The target is a DUF721 domain-containing protein from Bacteroidota, or possibly one domain of it. Its sequence is: MSKKYRGGDVQSVGEAIRSLLNSYQLTSRFDEANLIDSWERIVGKPISKRTKKLFIKNKVLFVEFDSPTMRKDFSLYKAQVLEMFKKEFGAGVITEIVPM

The site is a helical surface that mixes nonpolar side chains with charged ones. The binder is an antibody Fv, which starts as: VH: QVQLVQSGAEVKKPGASVKVSCKASGYTSTFFGTNWMRQAPGQGLEWMGWISSDDDKPKYADKFQGRVTFTLDTSISTAYMELSRLRSDDTAVYYCARSFGVFTAALYWGQGTLVTVSS VL: DVVMTQSPLSLPVTLGQPASISCRSSQSLLTARGYDDVHWYLQKPGQSPQLLIYKGSFLQSGVPDRFSGSGSGTDFTLKISRVEAEDVGVYYCMQSLQPPWTFGQGTKLEIK

Computed backbone of the complex, before any changes:
Amino acid sequence: MSKKYRGGDVQSVGEAIRSLLNSYQLTSRFDEANLIDSWERIVGKPISKRTKKLFIKNKVLFVEFDSPTMRKDFSLYKAQVLEMFKKEFGAGVITEIVPM
Amino acid sequence: QVQLVQSGAEVKKPGASVKVSCKASGYTSTFFGTNWMRQAPGQGLEWMGWISSDDDKPKYADKFQGRVTFTLDTSISTAYMELSRLRSDDTAVYYCARSFGVFTAALYWGQGTLVTVSS
Amino acid sequence: DVVMTQSPLSLPVTLGQPASISCRSSQSLLTARGYDDVHWYLQKPGQSPQLLIYKGSFLQSGVPDRFSGSGSGTDFTLKISRVEAEDVGVYYCMQSLQPPWTFGQGTKLEIK
Repeated sequence: MSKKYRGGDVQSVGEAIRSLLNSYQLTSRFDEANLIDSWERIVGKPISKRTKKLFIKNKVLFVEFDSPTMRKDFSLYKAQVLEMFKKEFGAGVITEIVPM
Repeated sequence: QVQLVQSGAEVKKPGASVKVSCKASGYTSTFFGTNWMRQAPGQGLEWMGWISSDDDKPKYADKFQGRVTFTLDTSISTAYMELSRLRSDDTAVYYCARSFGVFTAALYWGQGTLVTVSS
Repeated sequence: DVVMTQSPLSLPVTLGQPASISCRSSQSLLTARGYDDVHWYLQKPGQSPQLLIYKGSFLQSGVPDRFSGSGSGTDFTLKISRVEAEDVGVYYCMQSLQPPWTFGQGTKLEIK
């Protein structure tokens, strides 16, 4: 997934095509298992195991935690999580994370 | 804003113990990890270990094993570091710093606590 | 233990000029998650360290974008595109891949 971004002029054209196809595929075929795996890989098990619900809608990643305290703690770090998500999947997959 | 506030400076004699507190202000949280570092005068930073609210067992750097104890009081969002059998080369500024899971290194640092060990 | 080696240890820089600090680890810091567990801190005179760059290349919120981090594996670089007076202090790289977490020796940046 994150390996689609490589440098160079020839690679830049290939990157643009791959990015379009991968963004389209992620929009239409991104499933719950891939989302859960990506989430745990990015945030680690301690945060992932406190996550009740996770889904993407309209390029927004919605995250429900098992307590208001966990939601508040996560809100302090959500910008970092968003940037890591963008690096792995491209800026077009999600533009915001909303803790609920 | 999250701020980490540490207890005040201490002057100790060799052989004594010191306990430094580190309290988060601005909100109460029961889920946090706390790292402890120290910096001797004119020297670099040295990691002493860490403790997390989701793990009962702190990790200590080998150099401090047997002399340092970390504890948490999650009800008041406070971490403690106790260093025993002090010697003059323990003179340093001691820092707490919080991380959030494995995601980031220490993001919030306390102001530091100077511990001076002299006779 | 993972050894972190910084270069240079002293960095006099003319105001407004670029600066570059190198950090090398004794083993790869690239995690299974595809990120390098290396971070950069600035300790200004009389202050606590503050986070500048995390996971090799991510700019911490509130840090000016004249700071950037690059590199992967064992070789990492912190760059300042235009040094300002407020950038004076000691810069540390730090690894958090495995305990004990270890810091580089520090690079003292001064305006000459």

Binder residues carry H: for the heavy chain or L: for the light, target residues have no prefix, and numbering is sequential along each chain. At the start, the heavy chain covers the region around Asp73 and Tyr77, while the light chain lies over Gln80, Met84 and Lys87. Every structure and outcome here is a computed prediction, with nothing measured in a lab.

Where does the L:F58Y variant land relative to the starting design, in which L:Phe58 of CDR-L2 rests against Glu83, Met84 and Lys87? It is predicted to land below it, so the start remains the running best. No reliable pose emerges to explain why, though the added hydroxyl may be hard to accommodate against these side chains.

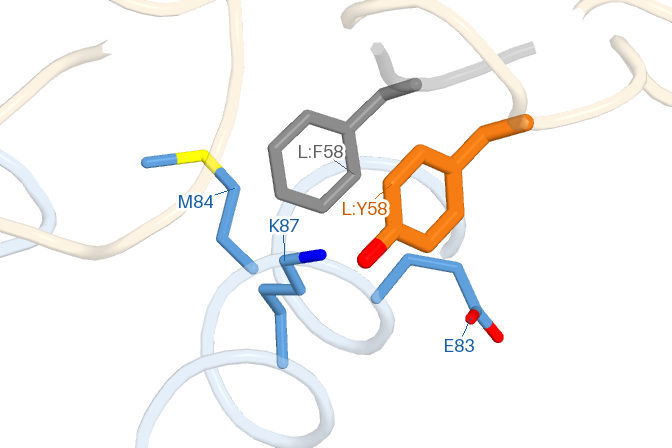
The L:F58Y replacement is shown with the old side chain in gray, the new one in orange, and target residues Glu83, Met84 and Lys87 in blue. In every panel, a dashed line is a polar contact in that particular model; a bond that most other predictions lack is treated as absent in the text.

In CDR-H3, H:Phe103 touches Ile42, Gln80, Val81 and Met84. What happens to binding in the H:F103I variant? It is predicted to stay put, and the phenylalanine is kept. Isoleucine meets Tyr77, Gln80 and Met84, which suggests that a different nonpolar side chain can do a similar job here.

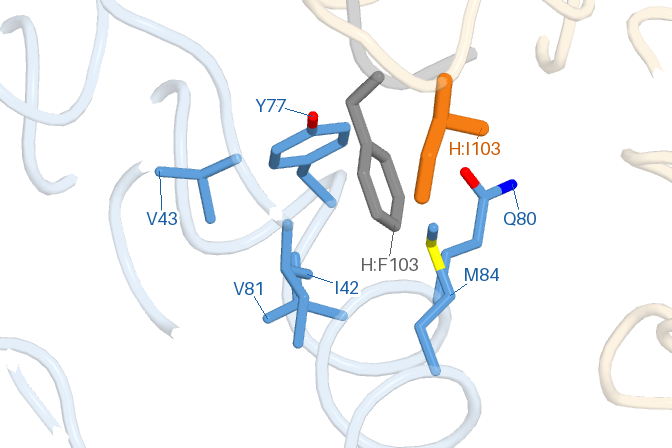
H:F103I appears with target residues Ile42, Val43, Tyr77, Gln80, Val81 and Met84.

How would you describe the impact of H:F100Y/H:G101S/L:Y35M/L:F58L? In CDR-H3, H:Phe100 lies against Ile47, Asp73, Phe74 and Tyr77, while H:Gly101 has no lasting contact. L:Tyr35 of CDR-L1 touches Met84 and hydrogen-bonds to its backbone and to Glu88, and L:Phe58 covers Glu83, Met84 and Lys87.

The predicted impact is positive, and this variant becomes the running best. H:Tyr100 hydrogen-bonds to the Ile42 backbone and nestles against Val43, Ile47, Tyr77 and Val81. H:Ser101 still has no steady partner, L:Met35 touches Lys87, and L:Leu58 keeps its predecessor's neighbors. Meanwhile, H:Phe103 lets go of Gln80, Val81 and Met84. Tyrosine may suit a nonpolar patch with an accessible backbone group, but no single replacement can take the credit.

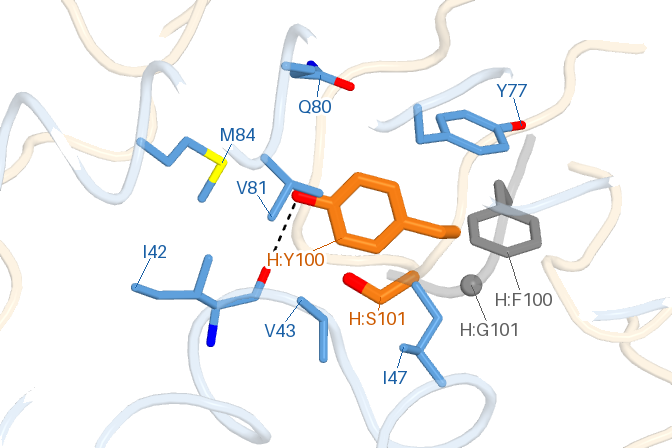
H:F100Y/H:G101S is drawn with target residues including Ile42, Val43, Ile47, Tyr77 and Val81.

Suppose H:T28K/H:S99L/H:A105N/L:R33K comes next. H:Thr28 of CDR-H1 only grazes Thr69 and Asp73, and in CDR-H3, H:Ser99 brushes Tyr77 and H:Ala105 brushes Gln80. L:Arg33 of CDR-L1 forms a salt bridge with Glu88 while lying against the like-charged Arg41. What happens to binding? Predicted binding decreases sharply, and the variant is dropped. With no dependable pose, the cause stays open, although larger side chains at the heavy-chain positions could crowd the interface.

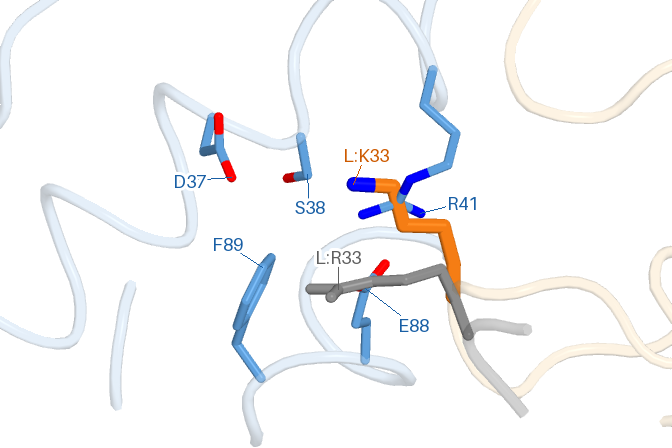
L:R33K is laid onto the earlier design's pose, near target residues including Arg41, Glu88 and Phe89.

Is H:S99N, which changes only that serine at the edge of Tyr77, deleterious to binding? Yes, it is predicted to be strongly so, and the serine stays. The complex cannot be modelled with confidence. Both asparagine and the earlier leucine are larger than serine, so space may be tight here, though leucine was not tested alone.

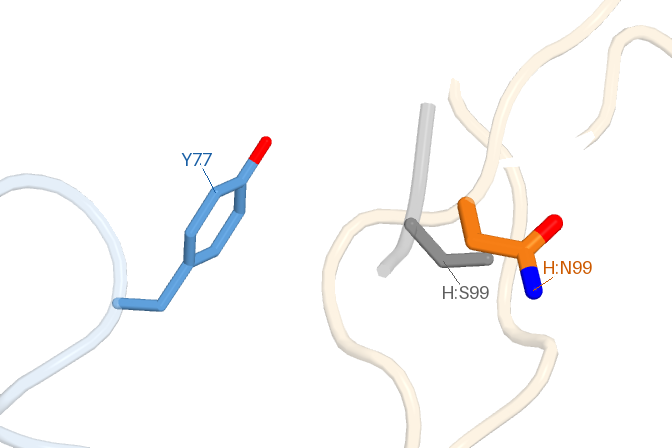
H:S99N is shown beside target residue Tyr77.

L:Gly34 in CDR-L1 makes no persistent contact with the target. Where does L:G34R land relative to the running best? It lands above it in the prediction and is carried forward. The arginine hydrogen-bonds to the Lys87 backbone, and L:Met35 gains contact with Met84 and Glu88. L:Arg33 leaves Arg41 and also loses its salt bridge with Glu88. The new contacts and the relief of charge repulsion plausibly outweigh that loss.

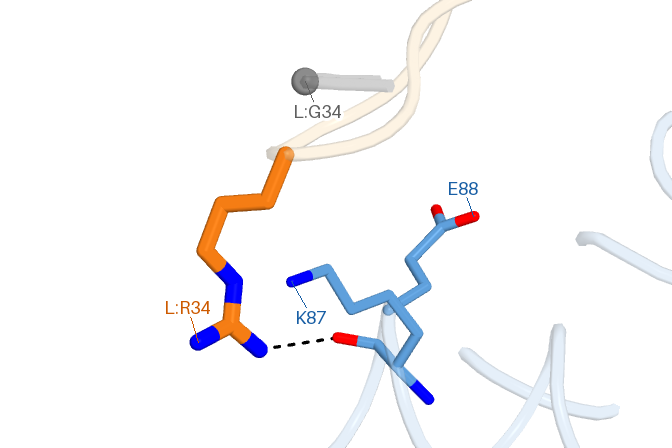
L:G34R appears with target residues Lys87 and Glu88.

H:Tyr100 now sits against Val43, Ile47, Tyr77, Val81 and Met84. What happens to binding in the H:Y100N variant? It is expected to go far down, so the tyrosine is retained. No trustworthy pose is found, but a small polar amide probably cannot cover this largely nonpolar patch as phenylalanine or tyrosine can.

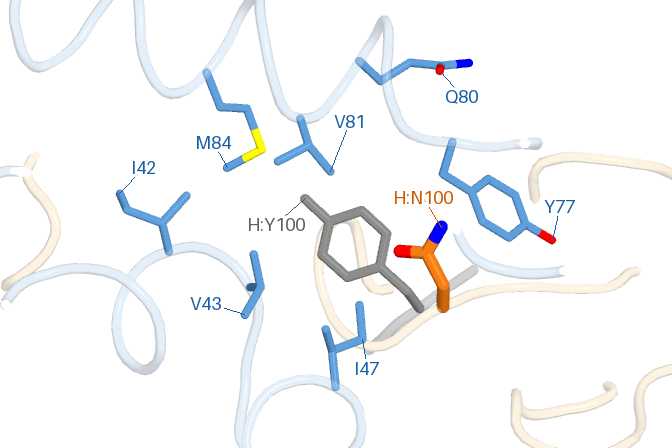
H:Y100N is drawn among target residues including Val43, Ile47, Tyr77, Val81 and Met84.

How would you describe the impact of H:F31V, given that this CDR-H1 phenylalanine leans on Arg50 and Met70? The computed impact is positive, making this the running best. Valine keeps both partners, H:Tyr27 gains contact with Tyr77, and H:Thr28 hydrogen-bonds to Asp73 through both backbone and side chain. In exchange, H:Tyr100 loses Val81, L:Met35 loses Glu88, and H:Tyr108 gives up a hydrogen bond to the Leu76 backbone. The smaller side chain may let the loop settle more favorably around Asp73.

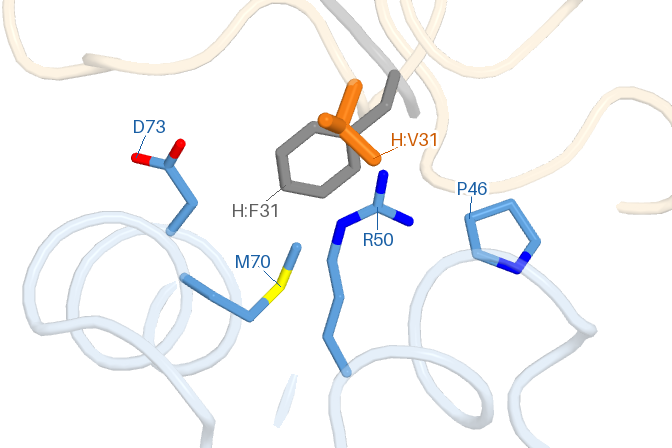
H:F31V is shown with target residues Pro46, Arg50, Met70 and Asp73.

At the base of CDR-H3, H:Arg98 hydrogen-bonds to Tyr77 through its own backbone. If H:R98V is introduced, what happens to binding? Modelled binding decreases greatly, and the arginine stays. The variant has no convincing pose, and the old contact does not explain the drop, since valine has the same backbone groups. Perhaps the arginine side chain helps hold the loop in shape.

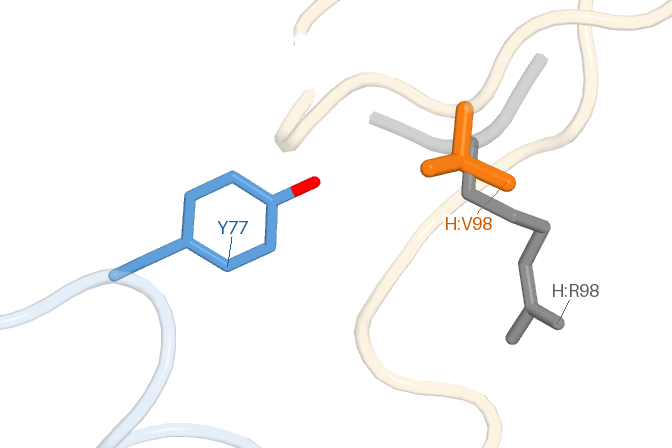
H:R98V appears next to target residue Tyr77.

H:Ser29 in CDR-H1 touches Asp73 and offers it a backbone hydrogen bond. Is H:S29Y deleterious to binding? Yes, severely so by prediction, and the running best is unchanged. The binder's placement becomes uncertain. A bulky ring may not fit where the loop comes so close to Asp73.

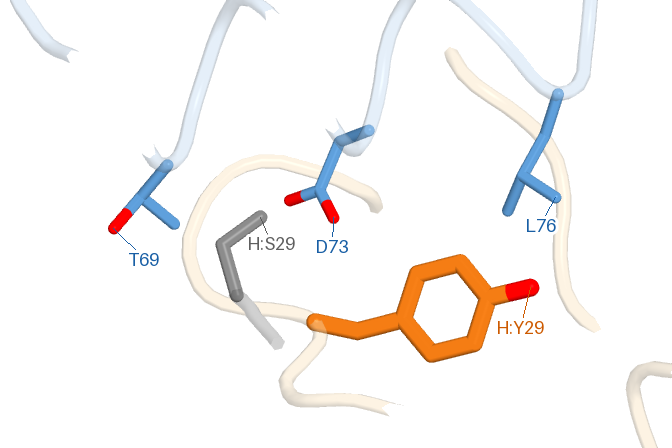
H:S29Y is drawn with target residues Thr69, Asp73 and Leu76.

Where does L:K55W land relative to the running best, in which this CDR-L2 lysine lies along Met84? It is predicted to land far below and is discarded. No firm pose is available to inspect. Although tryptophan often pairs well with methionine, its rigid rings may be too broad for a space that suits a slender, flexible lysine.

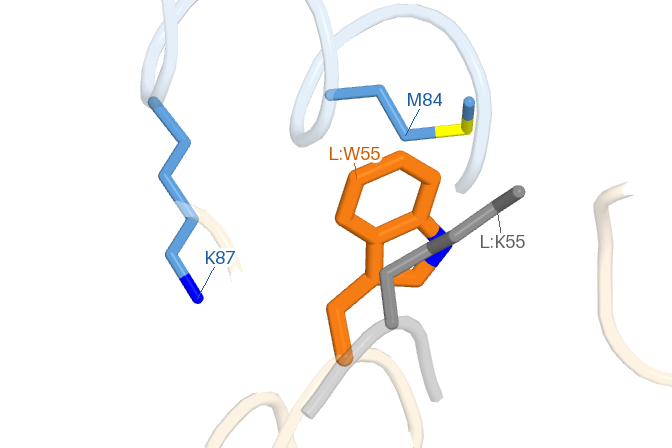
L:K55W is shown near target residues Met84 and Lys87.

Back in CDR-L1, L:Met35 contacts Met84 and Lys87. What happens to binding in the L:M35L variant? It is predicted to go up, and leucine joins the running best. It touches the same residues, while the backbones of L:Arg33 and L:Arg34 gain hydrogen bonds to Glu88 and H:Arg98 loses its bond to Tyr77. Leucine is less flexible than methionine and may steady the loop next to Glu88.

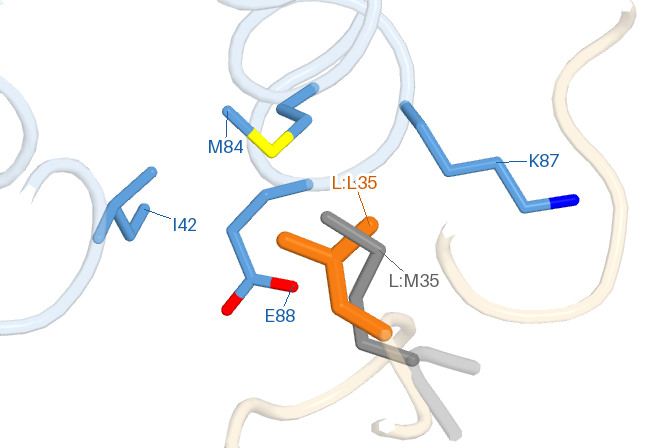
L:M35L appears with target residues Ile42, Met84, Lys87 and Glu88.

The framework residue L:Tyr54 rests on Gln80. How would you describe the impact of L:Y54K? The expected impact on binding is strongly negative, so the tyrosine remains. The resulting pose is too uncertain to read, but lysine probably cannot replace the flat surface that the ring offers Gln80 and the nearby loops.

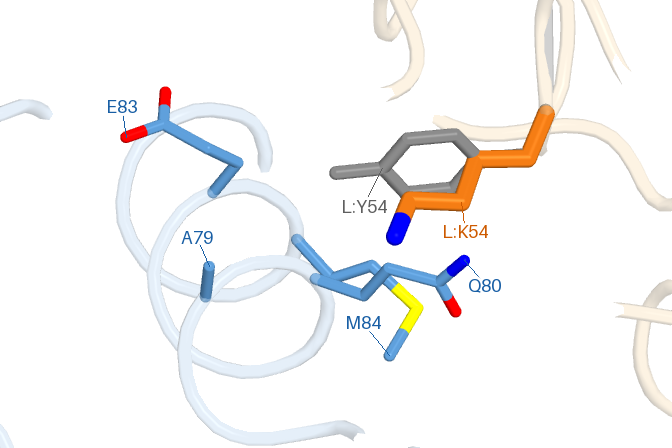
L:Y54K is laid onto the earlier design's pose, with target residues Ala79, Gln80, Glu83 and Met84.

Now consider H:T28D/H:F32K/H:Y100N/L:R34Y. H:Thr28 touches Lys72 and hydrogen-bonds to Asp73 and the Thr69 backbone. H:Phe32, also in CDR-H1, sits among Ile47, Met70, Asp73, Phe74 and Tyr77. H:Tyr100 covers Val43, Ile47 and Tyr77, and L:Arg34 touches Lys87 while its backbone bonds to Glu88. What happens to binding when they all change?

Predicted binding decreases steeply, and the variant is set aside. The binder adopts a different pose, in which H:Asp28 merely skims Lys72 and H:Lys32 hardly reaches Thr69. H:Asn100 touches and hydrogen-bonds to Tyr77, while L:Tyr34 meets Met84, Lys87 and Glu88, hydrogen-bonding to the glutamate. Removing both heavy-chain rings from the nonpolar patch is a plausible cause, but only H:Y100N has also fared badly on its own.

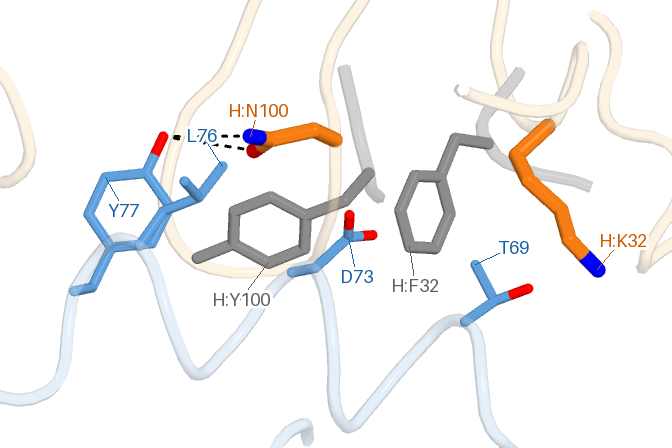
H:Y100N/H:F32K is shown with the old binder laid onto the new pose, beside target residues Thr69, Asp73, Leu76 and Tyr77.

L:Thr31 in CDR-L1 has only a glancing contact with Arg41. Is L:T31F deleterious to binding? Yes, the predicted loss is large, and the threonine is kept. Phenylalanine does reach Ile42, but across the interface H:Tyr27 trades its contacts with Tyr77 for Lys72 and the Asp73 backbone, and H:Thr28 loses its backbone bond to Asp73. The local gain may come at the cost of unsettling CDR-H1.

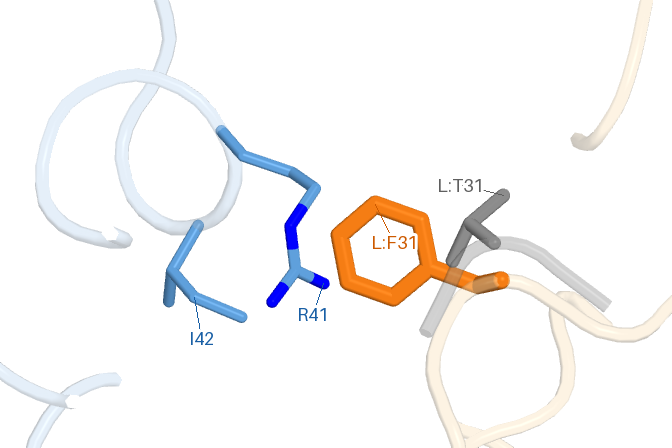
L:T31F is drawn with target residues Arg41 and Ile42.

The best design overall carries H:F31V/H:F100Y/H:G101S/L:G34R/L:Y35L/L:F58L. It is predicted to be far better than the start, and its interface is modelled with confidence. Its sequence is: VH: QVQLVQSGAEVKKPGASVKVSCKASGYTSTVFGTNWMRQAPGQGLEWMGWISSDDDKPKYADKFQGRVTFTLDTSISTAYMELSRLRSDDTAVYYCARSYSVFTAALYWGQGTLVTVSS VL: DVVMTQSPLSLPVTLGQPASISCRSSQSLLTARRLDDVHWYLQKPGQSPQLLIYKGSLLQSGVPDRFSGSGSGTDFTLKISRVEAEDVGVYYCMQSLQPPWTFGQGTKLEIK

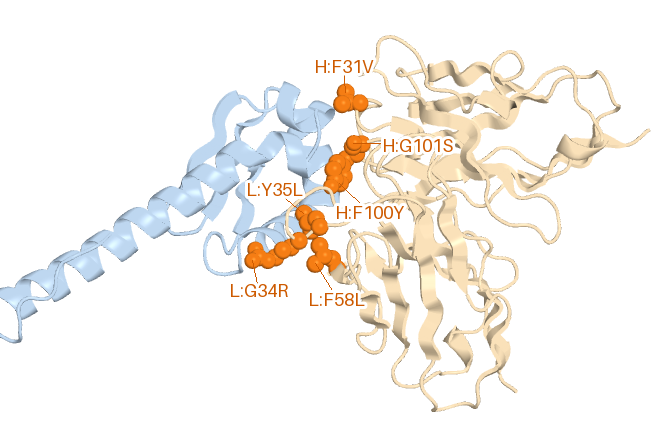
The whole final complex shows the target in pale blue and the binder in pale orange, with side chains that differ from the start as orange spheres.

What, then, does this target want from a binder? The predictions favor aromatic rings over the patch around Ile47 and Tyr77, supplied by H:Tyr100 and, on less direct evidence, H:Phe32. They also favor a compact CDR-H1, with H:Thr28 and H:Ser29 hydrogen-bonding to Asp73 and H:Val31 against Arg50. Nearby, H:Asp54 forms salt bridges with Lys49 and Arg50, though no variant tests them. On the light chain, the favored design places L:Leu35 and L:Leu58 against Met84 and Lys87, keeps the ring of L:Tyr54 on Gln80, and holds L:Arg33 and L:Arg34 at Glu88, the former again in a salt bridge.

The predictions argue against a small polar residue in place of H:Tyr100, against trading H:Arg98 for valine or L:Tyr54 for lysine, and against tyrosine at the position of L:Leu58. They also disfavor extra bulk at H:Ser29, H:Ser99, L:Thr31 and L:Lys55, even where a larger side chain gains a contact of its own.